# Fitting a nanobody to an Aeromonas transcriptional regulator

The binding site on this Cro/CI family transcriptional regulator from Aeromonas mixes two kinds of chemistry. Its helices present hydrophobic side chains, while its loops offer charges, amides and backbone groups. A binder has to cover the former without leaving the latter short of hydrogen bonds.

Target sequence: MKKHEVIGYFGNMARAMKAIGISRSLAVKWGEVIPAQHAVSFVIASNGELRLGLEDYPLLKEQDHSTQQAA

Starting nanobody: QVQLVETGGGLVQPGGSLRLSCTASGFTFSYYYDNWVRQAPGKGLEWLSSISTSGGTILYADSVKGRFTISRDNAKNTLYLQMNSLQPDDTAVYFCAKVVVRDGYLTIVYWGQGTQVTVSS

The two are predicted to dock like this:
Amino acid sequence: MKKHEVIGYFGNMARAMKAIGISRSLAVKWGEVIPAQHAVSFVIASNGELRLGLEDYPLLKEQDHSTQQAA
Amino acid sequence: QVQLVETGGGLVQPGGSLRLSCTASGFTFSYYYDNWVRQAPGKGLEWLSSISTSGGTILYADSVKGRFTISRDNAKNTLYLQMNSLQPDDTAVYFCAKVVVRDGYLTIVYWGQGTQVTVSS
């Protein structure tokens, strides 16, 4: 999830930070890719309209778990 | 029909504790994140905590670290939030939310109805 996607959904970063209850000063430290915990927050706050891609967040993958039925 | 039902809210004095539960029915996805969020009067949604299905990944908002504990009982299909050291600013409607992992994305969100927590002296 990229900063510009979040800005596009909420209108500006200040509104986005308010939507997930986080201080604007924390967002200054973010790169273009949103930290994992905040990206999850934005998925929830957007009711799933913002999407978190696991390609950008491998630590959120459960041990290379596939969502397809393997057995 | 997917149903998420929160219970365990109520009135508590400052410094008190509550344990919230969220029981799911009709939810058939095997890969998802469970979440607690809250909404105080006149405010937006505040994400509090997330836990993966395996319990291997747990996240907390800074505002609740050390006071709140997320857990799950997969046999009962139930999500828990243990809330300690409650303060008046914790007064809100508390919701559980399930976020499905699909095609390499977290996207589809299912919501509970919410349970009121009031912290007042």

All structures and binding outcomes here are predicted rather than measured. Residues are numbered sequentially along each chain, not by an antibody scheme. Each candidate is built from and compared with the parent sequence, meaning the best design so far.

## 1. L106I+T107S

This pair of CDR3 edits is predicted to diminish binding. In the parent sequence, binder Leu106 lies against target Leu52 and Leu54 and makes a backbone-to-backbone hydrogen bond with Leu52. Binder Thr107 hydrogen-bonds to the backbone of target Gly48.

The candidate cannot be placed reliably on the target. Isoleucine adds a branch next to the backbone and serine removes one, so either might unsettle this stretch.

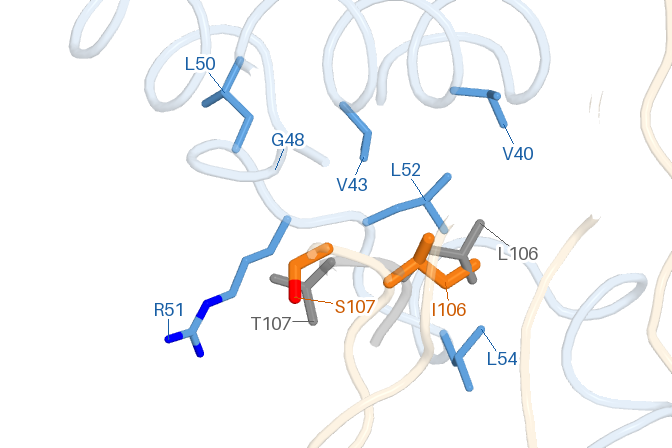
L106I+T107S is shown with old side chains in gray, new ones in orange, and target residues, including Gly48, Leu52 and Leu54, in blue. Dashes in these pictures mark polar contacts in a single prediction; the text follows the consensus of the predictions, so the two can differ.

## 2. Y105N

With Y105N, the modelled interaction gets weaker. Binder Tyr105, in CDR3, rests across target Arg51, Leu52 and Gly53. No dependable complex emerges with asparagine, but a small polar amide probably cannot replace the ring's broad surface.

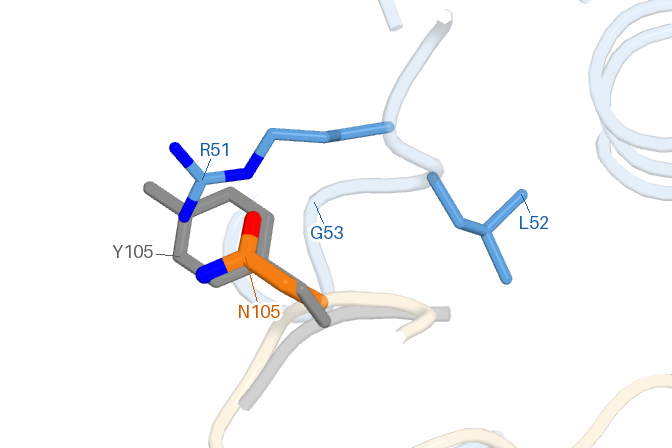
Y105N is shown beside target Arg51, Leu52 and Gly53.

## 3. Y105R+L106F

Together, these edits are expected to hurt binding badly. They replace both binder side chains that cover the target from Arg51 to Leu54, and the candidate's placement is uncertain. The new arginine may be repelled by target Arg51, or phenylalanine may crowd the space that leucine fills. The two effects cannot be separated here.

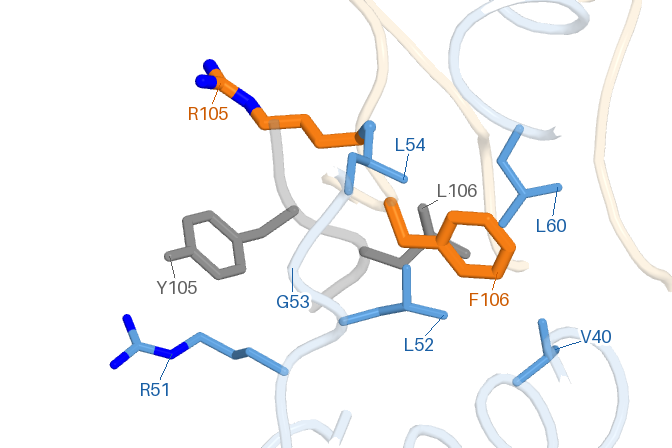
Y105R+L106F appears with target Arg51, Leu52, Gly53 and Leu54.

## 4. Y31F

Y31F leaves predicted binding about the same and is not kept. Binder Tyr31, in CDR1, hydrogen-bonds to the backbone of target Glu62 and leans on Glu62 and His65. Phenylalanine, lacking the hydroxyl, only grazes target Asp64.

The nanobody also shifts. Binder Ser52 and Ser54 lose hydrogen bonds to target Glu62, while binder Trp47 and Thr57 gain contact with target Val40 and Gln63, respectively. These changes may roughly cancel.

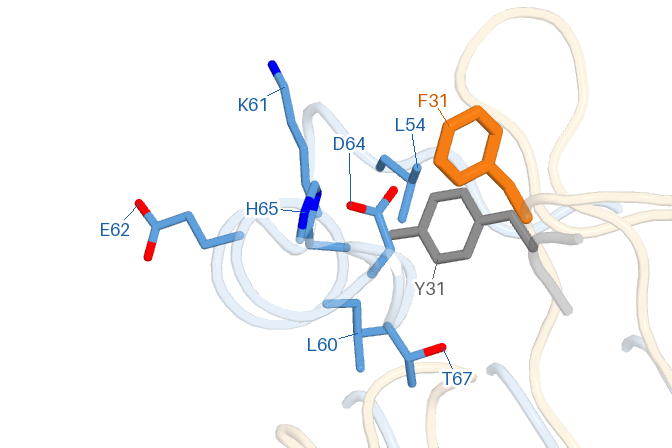
Y31F is shown near target Glu62, Asp64 and His65.

## 5. Y33H

The Y33H candidate is predicted to bind far more weakly. Binder Tyr33, in CDR1, sits against target Leu60 and hydrogen-bonds to its backbone. Histidine gives no trustworthy arrangement to inspect. Being shorter and more polar, it probably struggles both to reach the backbone and to cover the leucine.

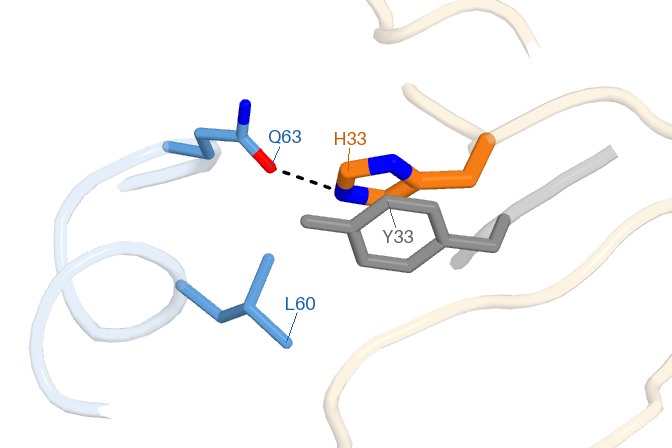
Y33H appears beside target Leu60 and Gln63.

## 6. Y105L

Y105L is computed to be unfavorable. It removes the binder's ring from target Arg51, Leu52 and Gly53, and the new contacts cannot be assigned reliably. Since polar asparagine and hydrophobic leucine both fall short, tyrosine's size and flat shape likely matter more than hydrophobicity alone.

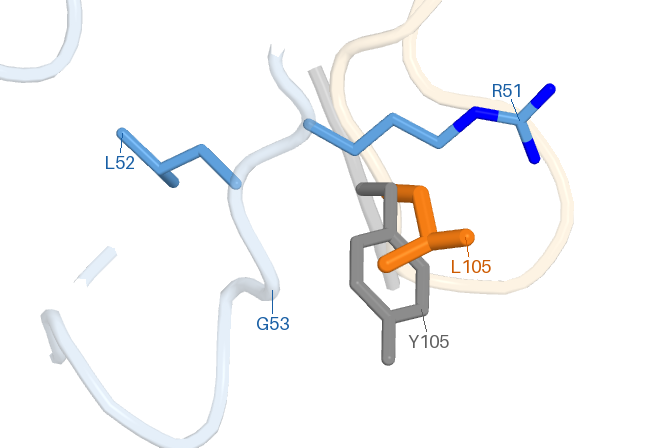
Y105L is drawn with target Arg51, Leu52 and Gly53.

## 7. T57I

T57I is predicted to boost binding and joins the parent sequence. Binder Thr57, in CDR2, only skims target Leu59 and Leu60, whereas isoleucine settles against target Leu60 and Glu62. Extra hydrocarbon plausibly suits the leucine and the nonpolar stem of the glutamate. Elsewhere, binder Leu45 meets target Ala45, and binder Leu59 loses contact with target Gln37.

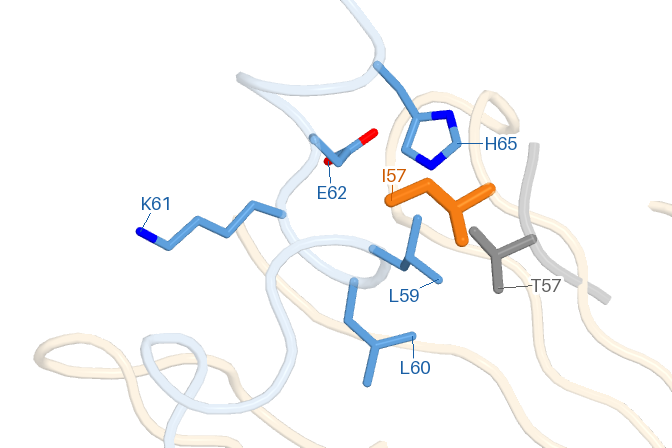
T57I is shown near target Leu59, Leu60 and Glu62.

## 8. G56R

The modelled interaction is essentially unchanged by G56R, so glycine stays. Binder Gly56, in CDR2, has marginal contact with target Glu62, and arginine merely brushes Glu62 and Asp64. No salt bridge appears, suggesting that placing a positive charge near acidic residues is not enough.

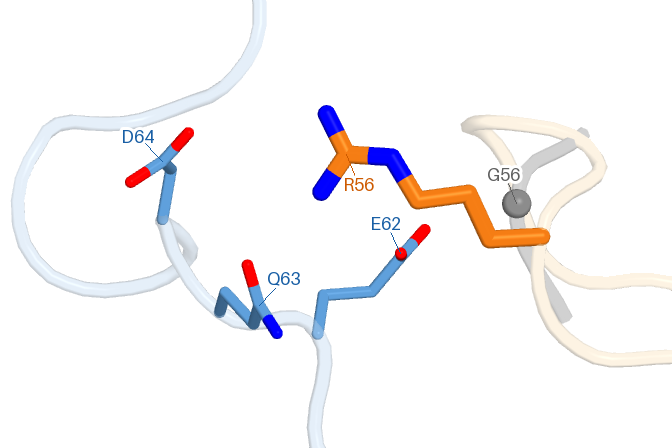
G56R appears with target Glu62, Gln63 and Asp64.

## 9. Y31E+T107L

This combination is predicted to diminish binding sharply. In the current parent sequence, binder Tyr31 contacts target Glu62, while binder Thr107 hydrogen-bonds to the backbone of target Gly48 and rests against Arg51.

The candidate has no well-defined bound position. The new glutamate could repel target Glu62, and leucine has no hydroxyl to offer a hydrogen bond, but neither edit can be singled out.

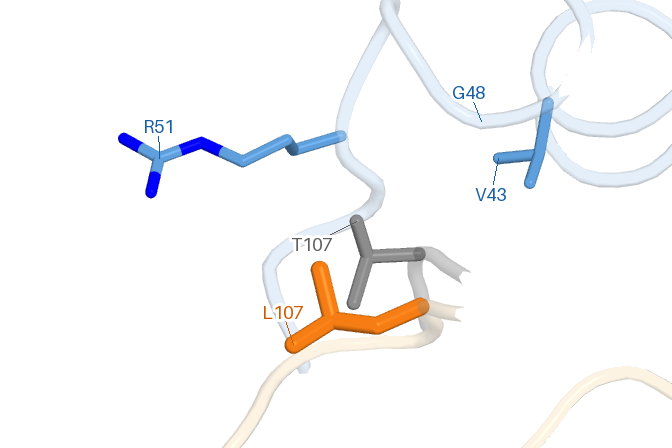
The T107L edit is shown with target Val43, Gly48 and Arg51.

## 10. T53S+R102I

This candidate is predicted to bind more tightly, and both edits are carried forward. In CDR2, binder Thr53 lightly touches target Glu62, and serine is similarly peripheral to Glu62 and His65. In CDR3, neither Arg102 nor Ile102 holds a consistent contact with the target. The contacts do not explain the gain or show which edit provides it.

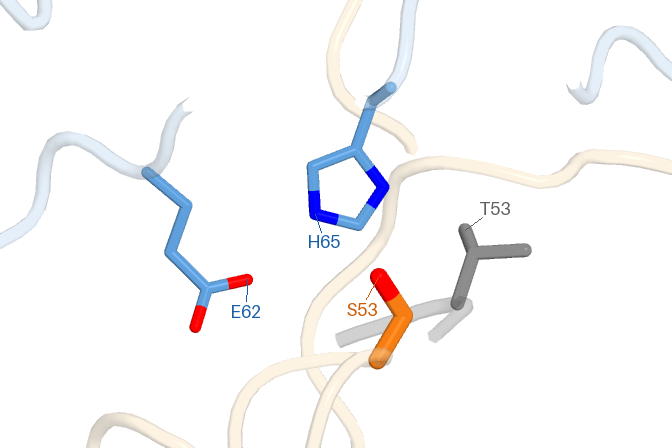
The T53S edit is drawn beside target Glu62 and His65.

## 11. Y31H

Y31H is expected to hurt binding. Binder Tyr31 here lies against target Glu62 and His65 and hydrogen-bonds to the Glu62 backbone. Histidine keeps only a glancing contact with that glutamate, and binder Ser52 and Ile57 also lose their close fit against it.

Phenylalanine is tolerated in an earlier parent sequence, so a larger, less polar ring may matter more than the hydrogen bond itself.

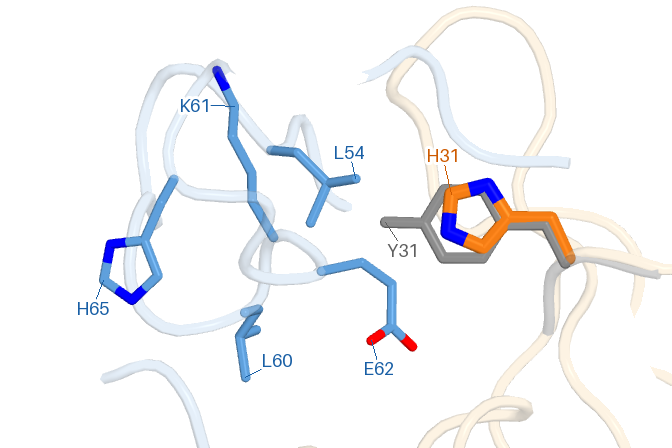
Y31H is shown near target Leu60, Glu62 and His65.

## 12. S30Y

S30Y is computed to be roughly neutral and is not retained. Binder Ser30, in CDR1, sits at the fringe of target His65, Gln68 and Gln69. Tyr30 hydrogen-bonds through its backbone to target Gln68, while binder Ser52 fits less closely against target Glu62. The added ring appears to find no useful surface.

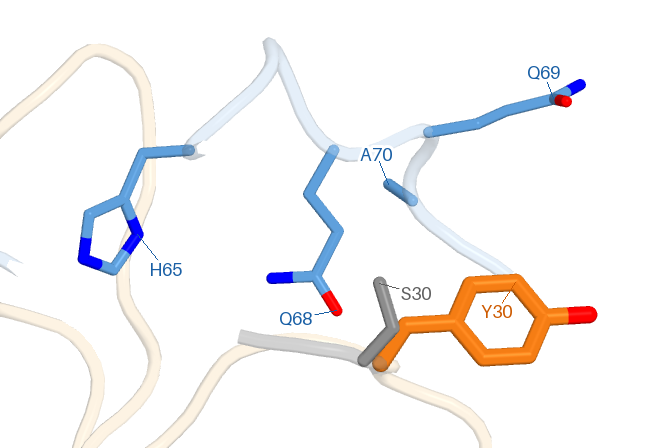
S30Y appears with target His65, Gln68 and Gln69.

## 13. V109T

Predicted binding holds steady with V109T, and valine remains. Binder Val109, in CDR3, contacts target Val43 and Asn47. The similarly shaped threonine keeps the Asn47 contact, while binder Val99 picks up target Val43, which may compensate.

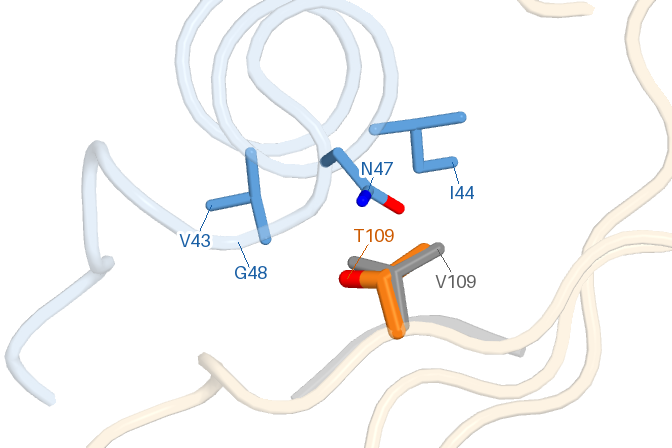
V109T is drawn near target Val43, Ile44 and Asn47.

## 14. S30T

S30T makes little difference to the modelled interaction and is not adopted. Where binder Ser30 brushes target His65, Gln68 and Gln69, threonine makes a hydrogen bond from its backbone to His65. As with tyrosine, the new bond does not use the binder's side chain, suggesting a permissive position.

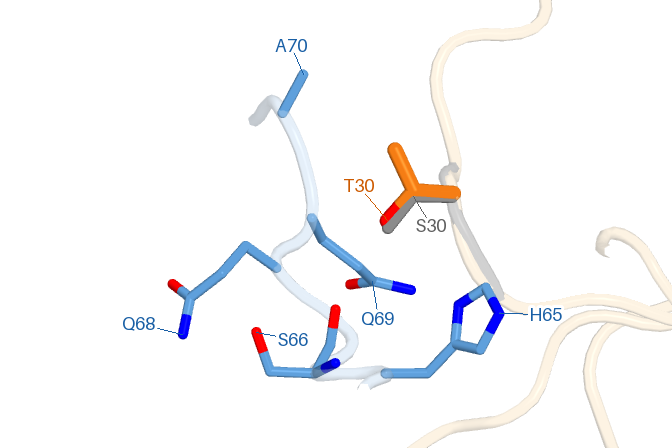
S30T is shown beside target His65, Gln68 and Gln69.

## 15. S54K

With S54K, the modelled interaction gets stronger, and the edit enters the parent sequence. Binder Ser54, in CDR2, hydrogen-bonds to target Glu62. Lysine bonds to that glutamate through its own backbone, lies along target Glu62 and His65, and hydrogen-bonds to the backbone of target Asp64. The backbone of binder Gly56 also gains a bond to target Glu62.

Lysine's long hydrocarbon stem and charged tip plausibly suit this acidic loop. Unlike the arginine tried at binder position 56, it makes close, specific contacts.

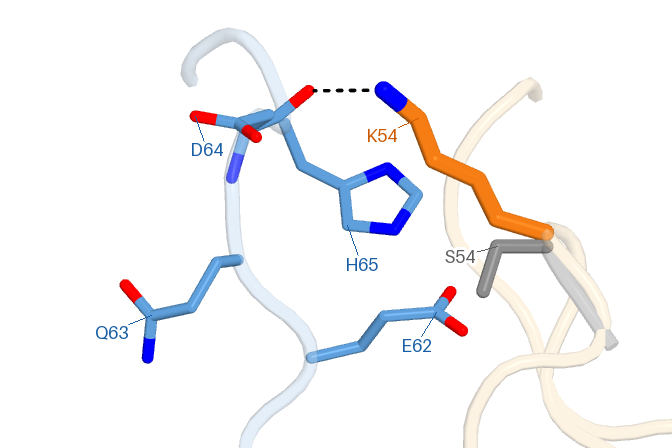
S54K appears with target Glu62, Asp64 and His65.

## 16. S53L

S53L is computed to be strongly unfavorable. Binder Ser53 only grazes target Glu62 and His65. Leu53 gains a hydrogen bond from its backbone to target Glu62, and binder Trp47 meets target Ile44.

However, binder Phe29 and Ser30 lose contacts with target Gln68, and binder Tyr31 no longer rests against target Glu62. The bulkier side chain may displace neighboring CDR1, at a cost that outweighs the new contacts.

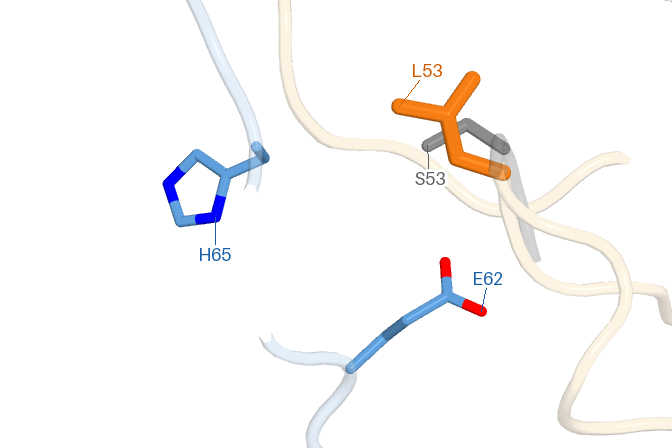
S53L is drawn beside target Glu62 and His65.

## What this target wants from a binder

The best design is candidate 15, which carries T53S+S54K+T57I+R102I and is predicted to bind far more tightly than the starting nanobody.

Final sequence: QVQLVETGGGLVQPGGSLRLSCTASGFTFSYYYDNWVRQAPGKGLEWLSSISSKGGIILYADSVKGRFTISRDNAKNTLYLQMNSLQPDDTAVYFCAKVVVIDGYLTIVYWGQGTQVTVSS

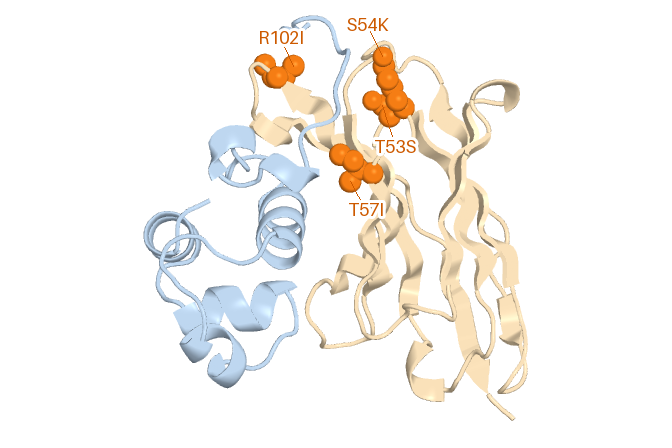
The final complex shows the target in pale blue and the binder in pale orange, with side chains that differ from the start as orange spheres.

In this confidently modelled interface, binder Asn35, Val37, Leu45, Val99 and Trp111 form a largely hydrophobic cover over target Ile44, although no edit tests them. Binder Phe29, Ser30, Tyr31 and residues 101 to 103 gather around target Gln68, with Ile102 now touching both Gln68 and Gln69.

Along target Gly48 to Leu54, the predictions favor the original CDR3 chemistry. That means an aromatic ring at binder position 105 and, on the evidence of paired edits only, leucine at 106 and threonine at 107.

Around target Leu60 to His65, they favor a binder with tyrosine at 33, tyrosine or phenylalanine at 31, hydrophobic isoleucine at 57, long and positively charged lysine at 54, and a small residue at 53. Target Glu62 is the hub of this region, accepting hydrogen bonds from binder Ser52 and the CDR2 backbone.

Binder positions 30, 56 and 109 tolerate the edits tried, with no predicted gain. The predictions argue against histidine at binder position 31 or 33, smaller nonaromatic side chains at 105, and added bulk at 53.